The target is a DUF427 domain-containing protein from Kitasatospora, and the chain shown may be a single domain of it. The binder is a nanobody, numbered here sequentially along its chain.

Target sequence: MADQRADHGTRPGAAPDLSAAGSVHHINAGILVEPGRGRIVVRAGDTVLADSQRPIVVLEGRYPVRYYIPPEDVRRELLAPSWESTYCPYKGNAVHYALASHGEGGSIAWSYPVPLSGMEALTGLIAFYQERVDIDVEPSD

Starting nanobody: QVQLVESGGGLVQAGGSLRLSCAASGSISRFLLIGWYRQAPGKQRELVAAILITGYIYYADSVKGRFTLSRDNAKNTVYLQMNSLKPEDTAVYYCNVESPRDYWGQGTQVTVSS

Predicted structure:
Amino acid sequence: MADQRADHGTRPGAAPDLSAAGSVHHINAGILVEPGRGRIVVRAGDTVLADSQRPIVVLEGRYPVRYYIPPEDVRRELLAPSWESTYCPYKGNAVHYALASHGEGGSIAWSYPVPLSGMEALTGLIAFYQERVDIDVEPSD
Amino acid sequence: QVQLVESGGGLVQAGGSLRLSCAASGSISRFLLIGWYRQAPGKQRELVAAILITGYIYYADSVKGRFTLSRDNAKNTVYLQMNSLKPEDTAVYYCNVESPRDYWGQGTQVTVSS
């Protein structure tokens, strides 16, 4: 529910879709989860928050494509816990992140530390609200 | 910086009990997740039990009903009460806190003899 709520807004600077036609699909309740190909860079203003060549791409019905980034590729020292609490009936309990520099600012990211069965590929990966940060996608060769 | 110190591991016979403790040297009042992982030789590390910032408590299916995770916020300490232990529970147990950076303890060995 929470990431669906975040998915309803207009996507500023919508990133190119990294998923490839004919890719192997992991389908759970109409949600496709597959490895992305290419590089994804996430910024807040001039600050790089994440830089990854290993995103997981999630396609979920009518919602925008979401890029889940390994936490090792995220500058988590720039993030702080957010008290926002949301639940997705397909993915589970989401925890949320705000920018550390903004104190009690709104959430800019979320993750599923203990996803529901069928969504294990998302465990601990961090996705950013595309309308609240800048996401640049560089397709691979 | 947060340092984590585990204690309470050891050797125990099947059916026995152990209580693991994880004491944090820094404040963990604002964390995303705190809990326990384990890794047996030749196996991938697995999440055993965790408390999320949301208040949700997770247990792996293999330990439900036997293990209880609890927290003492005044002491910055998390406990894993492990009852009805089985040889399959033999592993190194690691305390983990995400805040949002990951902090890991050094691990404590739990060995369950049959």

The site on the target combines charged helical residues (R76, E77), a largely nonpolar set of strand residues (L79, A80, P81, V95, Y97) beside the polar N93, and loops bearing W83, S85, P113 and V114. The nanobody meets it with all three CDRs. Each round alters the baseline, the best design so far, and is compared with it. All structures and changes in binding described here are predictions, not measurements.

## Round 1: positions 56, 100 and 101

Three nanobody residues change: Y to N at position 56, P to A at 100 and R to L at 101. Y56 in CDR2 lies against target N93 and V114. In CDR3, P100 hydrogen-bonds through its backbone to target R76 and also meets L79, A80, P81 and Y97, while R101 touches R76 and E77. The modelled interaction gets much weaker, and no reliable binding arrangement emerges. The loss cannot be assigned to any one change.

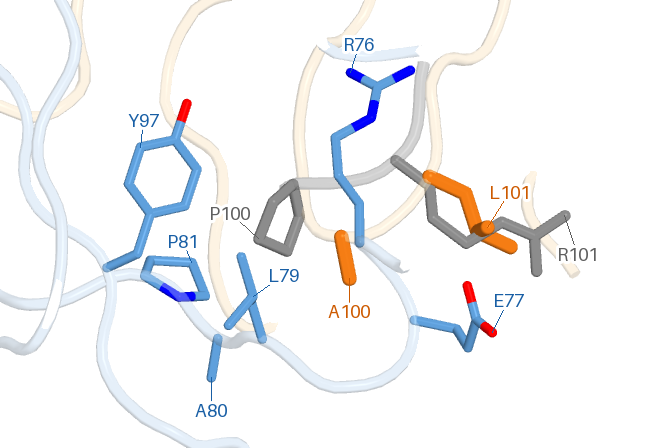
P to A at 100 and R to L at 101, overlaid on the baseline pose near target R76, E77 and Y97, with old side chains gray, new ones orange and target residues blue. In every panel, a dashed line is a polar contact in that particular model; the text goes by what most predictions agree on, which may be fewer bonds.

## Round 2: position 33

The change is L to V at position 33 in CDR1, where leucine only grazes target P113. The modelled interaction strengthens, and V33 enters the baseline. Valine sits properly against P113, although nanobody R30 loses its contact with target W83. The shorter, branched side chain probably fits the proline ring more neatly.

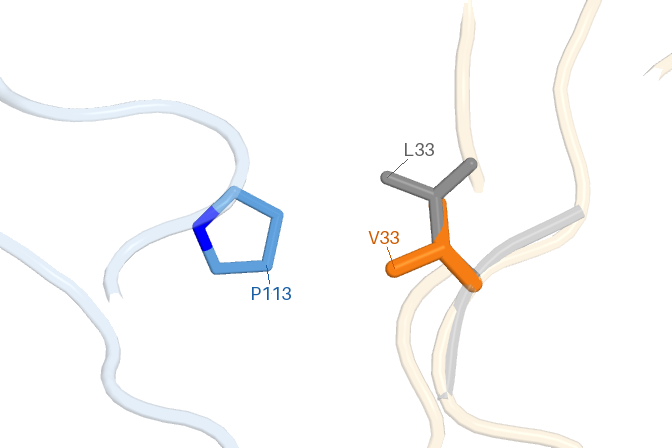
L to V at position 33, with target P113.

## Round 3: position 58

Y58 in CDR2 rests against target V114, and this round changes it to F. Predicted binding weakens, so the baseline stands. Phenylalanine keeps the V114 contact and nanobody R30 regains target W83, which leaves the cost of removing the hydroxyl unexplained.

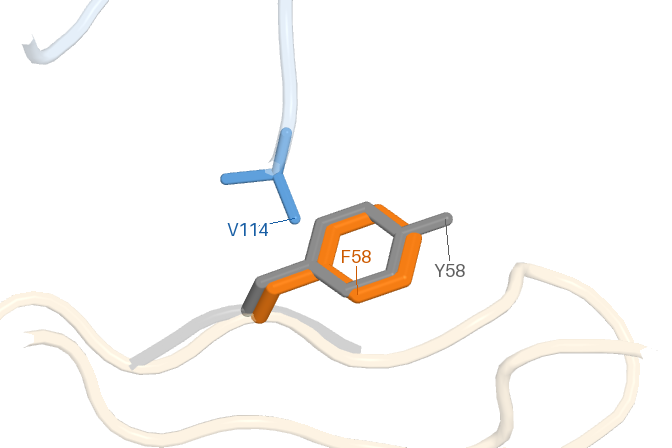
Y to F at position 58, with target V114.

## Round 4: position 100

P to S at position 100 replaces the residue that touches target R76, L79, A80, P81 and Y97. The modelled interaction is far weaker, and the variant is discarded without a dependable pose. Serine could in principle make the same backbone hydrogen bond to R76, so the likelier losses are proline's nonpolar ring and its restraint on CDR3.

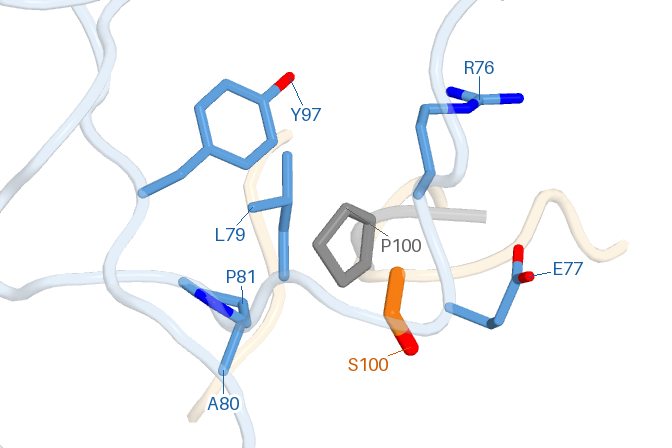
P to S at position 100, with target R76, L79, A80, P81 and Y97.

## Round 5: position 98

E98 in CDR3 forms a salt bridge with target R76 and a hydrogen bond with target Y97. Changing E to V gives a weaker modelled interaction, and the baseline is kept. Valine finds no lasting partner, and nanobody P100 loses target P81. A short nonpolar side chain apparently offers nothing in place of the two polar bonds.

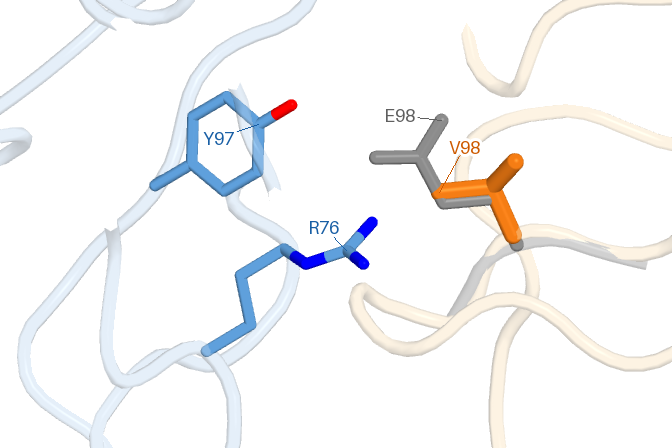
E to V at position 98, with target R76 and Y97.

## Round 6: position 56

Next comes Y to R at position 56, whose ring contacts target N93 and V114. Computed binding falls sharply, the complex can no longer be placed with confidence, and tyrosine stays. A flexible, charged chain is probably a poor substitute for an aromatic face on this surface.

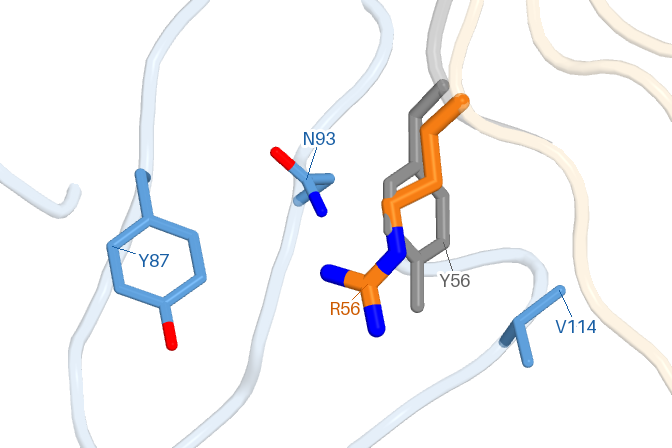
Y to R at position 56, with target Y87, N93 and V114.

## Round 7: position 102

D to Y at position 102 replaces the second CDR3 acid paired with target R76. The result is a much weaker modelled interaction, and the change is dropped. No trustworthy structure is available, but tyrosine cannot form the salt bridge, and its bulk may also be hard to accommodate.

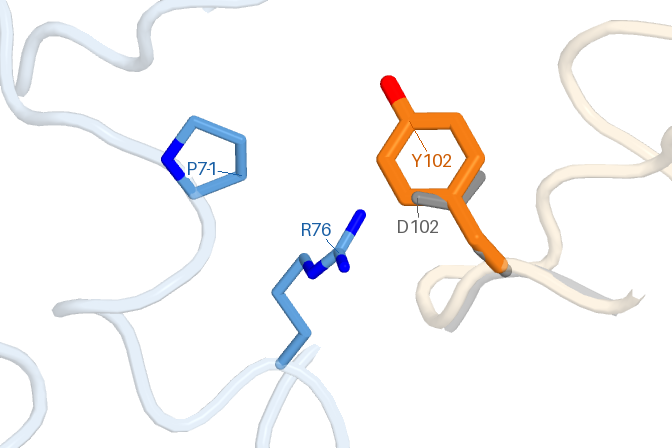
D to Y at position 102, overlaid on the baseline pose, with target P71 and R76.

## Round 8: positions 54, 58 and 98

This round combines T to N at position 54, Y to F at 58 and E to Y at 98. Beforehand, T54 touches target S85, Y58 touches V114, and E98 bonds to R76 and Y97. The modelled interaction gets stronger, and all three changes are carried forward.

N54 keeps S85 and adds a hydrogen bond to target N93, while F58 stays on V114. Y98 gives up the salt bridge but both hydrogen-bonds to target Y97 and lies against it. Nanobody P100 loses target P81, and R101 loses R76. The new contacts at 54 and 98 are plausible sources of the gain, especially as F58 alone was unfavorable, but neither is tested in isolation.

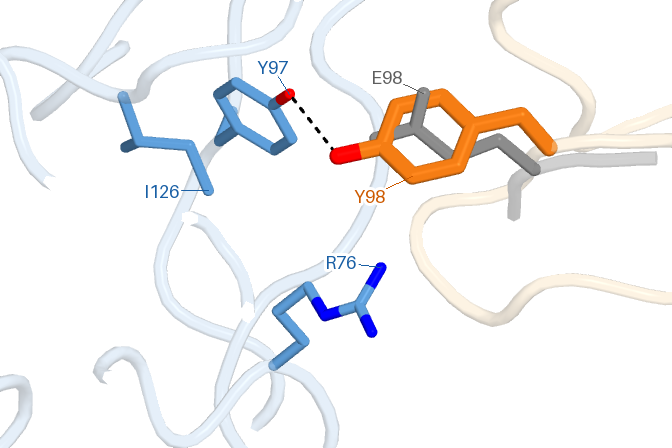
E to Y at position 98, with target R76, Y97 and I126.

## Round 9: positions 52, 58 and 99

The changes are L to M at position 52, F to L at 58 and S to G at 99. L52 in CDR2 covers target V95, P113 and V114, F58 adjoins V114, and S99 in CDR3 brushes P81. Predicted binding is far weaker, with no settled pose, and none of the changes is kept. Reshaping two neighbors of V114 may spoil the nonpolar fit, though the glycine could also contribute.

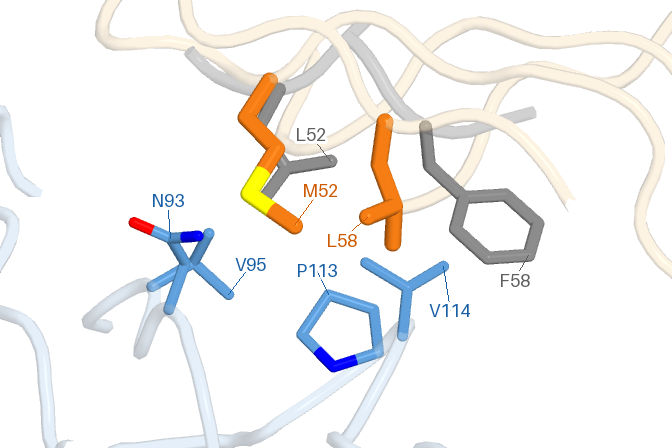
L to M at 52 and F to L at 58, with target V95, P113 and V114.

## Round 10: position 53

I53 in CDR2 leans on target W83 and is changed to L. The modelled interaction weakens, so isoleucine remains. Leucine still touches W83; its different branching may suit the space less well, but the contacts give no clear reason.

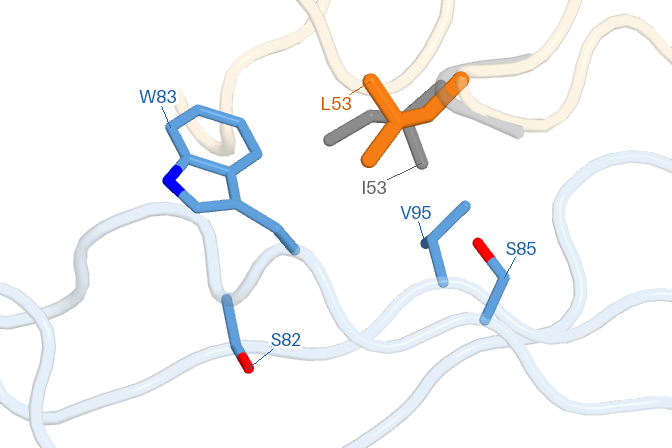
I to L at position 53, with target W83, S85 and V95.

## Round 11: position 99

S to G at position 99 now appears alone, removing a side chain that only skims target P81. Weaker computed binding leaves the baseline unchanged, even though glycine gains a backbone hydrogen bond to target R76. Added flexibility in CDR3 may cost more than that bond returns.

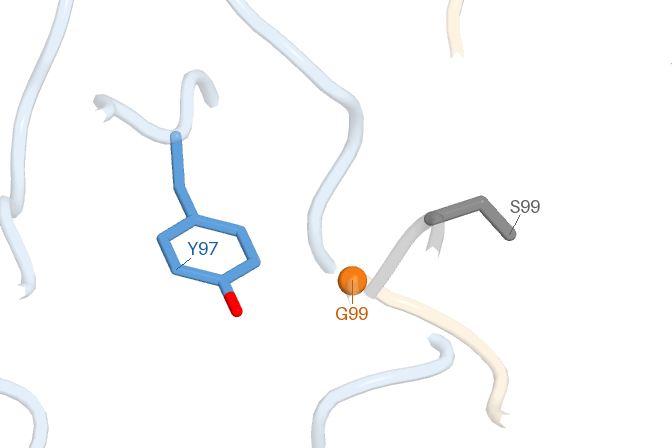
S to G at position 99, with target Y97.

## Round 12: positions 33, 52 and 101

V to I at position 33 accompanies L to S at 52 and R to S at 101. V33 contacts target P113, L52 spans V95, P113 and V114, and R101 lightly touches E77. The modelled interaction becomes much weaker, and the variant, lacking a credible pose, is set aside. Losing leucine's nonpolar surface is a reasonable suspect, but the three effects cannot be separated.

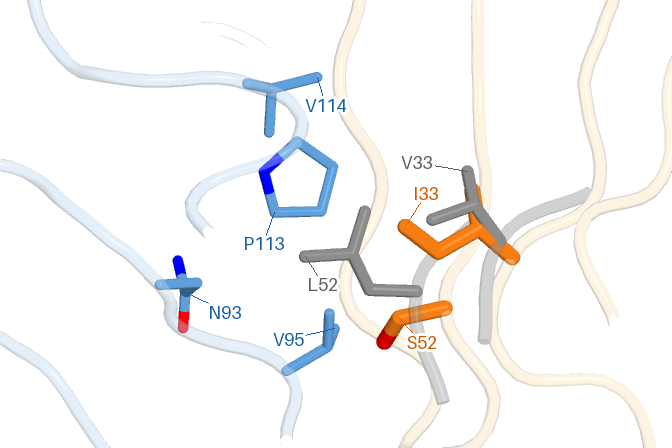
L to S at 52 and V to I at 33, overlaid on the baseline pose, with target V95, P113 and V114.

## Round 13: position 53

I to S at position 53 puts a small polar residue where isoleucine meets target W83. The modelled interaction is stronger, and S53 joins the baseline. Serine leaves W83 and makes only faint contact with target V95, while neighboring N54 gains a hydrogen bond to target S85. Less bulk may let CDR2 settle closer, which would also fit leucine's failure to help.

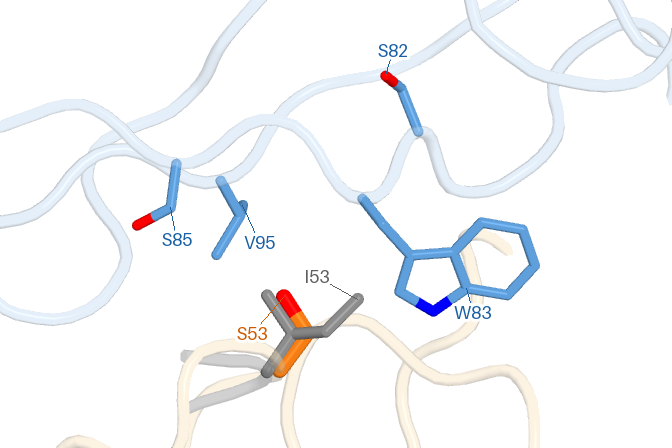
I to S at position 53, with target W83, S85 and V95.

## Round 14: position 56

Y56, which in this baseline contacts target N93, is changed to S. Predicted binding gets weaker, and tyrosine is retained. Serine scarcely reaches N93. Together with the arginine result, this suggests that the position benefits from a broad ring rather than from polarity or length alone.

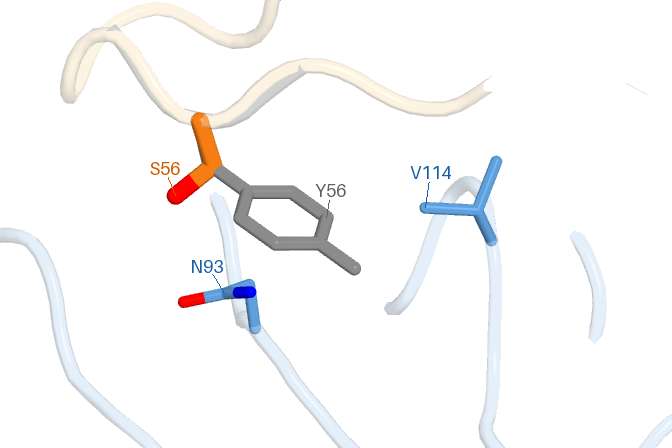
Y to S at position 56, with target N93 and V114.

## Round 15: position 31

F to N at position 31 in CDR1 replaces a ring that has only marginal contact with target P81. The modelled interaction weakens greatly, and the baseline holds. Asparagine makes no persistent contact, and nanobody R30 loses its hydrogen bond to the backbone of P81. F31 may therefore matter chiefly by holding CDR1 in shape.

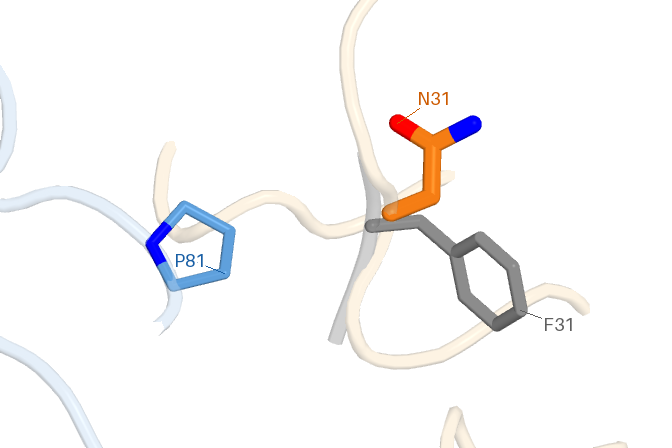
F to N at position 31, with target P81.

## Round 16: positions 98, 99 and 100

Three consecutive CDR3 residues change: Y to V at position 98, S to F at 99 and P to Y at 100. Y98 engages target Y97, S99 grazes P81, and P100 meets R76, L79, A80 and Y97. Computed binding is much weaker, no convincing pose is found, and the variant is rejected. Valine at 98 and loss of the proline were each unfavorable in earlier baselines, and two new aromatic rings may crowd the loop.

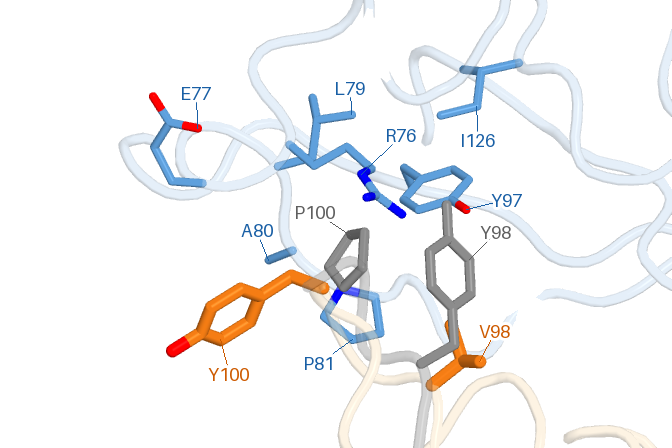
P to Y at 100 and Y to V at 98, with target R76, L79, A80 and Y97.

## The resulting design and the target's preferences

The best design is the baseline from round 13, which carries V33, S53, N54, F58 and Y98. Its modelled interaction is much stronger than that of the starting nanobody, and its interface is predicted with confidence.

Final nanobody: QVQLVESGGGLVQAGGSLRLSCAASGSISRFLVIGWYRQAPGKQRELVAAILSNGYIFYADSVKGRFTLSRDNAKNTVYLQMNSLKPEDTAVYYCNVYSPRDYWGQGTQVTVSS

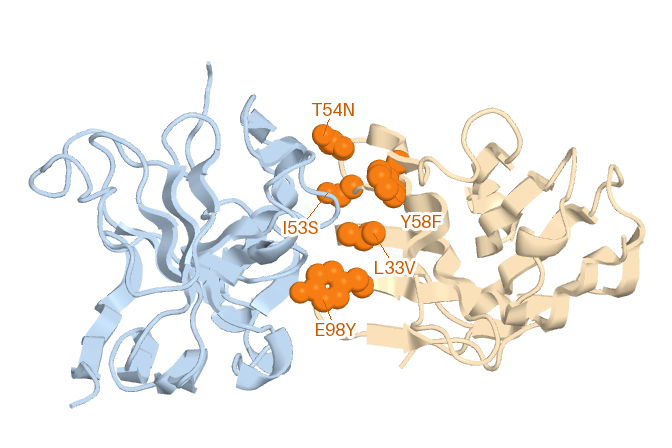
The final complex, with the target pale blue, the nanobody pale orange and side chains that differ from the start as orange spheres.

In CDR3, the predictions favor proline at 100 against target R76, L79, A80 and Y97, and an acid at 102 paired with R76. Position 98 does best with a side chain that can hydrogen-bond to target Y97, and tyrosine adds ring contact.

Across the nonpolar surface, the favored design places L32 on target P81, V95 and Y97, a compact V33 on P113, L52 on V95, P113 and V114, and an aromatic residue at 58 on V114. Of these, only the valine is shown to be an improvement by itself. Near target S85 and N93, the predictions favor a small residue at 53 and tyrosine at 56, with N54 hydrogen-bonding to both target residues. F31 appears to support R30 as it reaches target P81 and W83.

The changes to avoid, on these predictions, are removing P100 or the acid at 102, and introducing valine at 98, glycine at 99, leucine at 53, arginine or serine at 56, or asparagine at 31.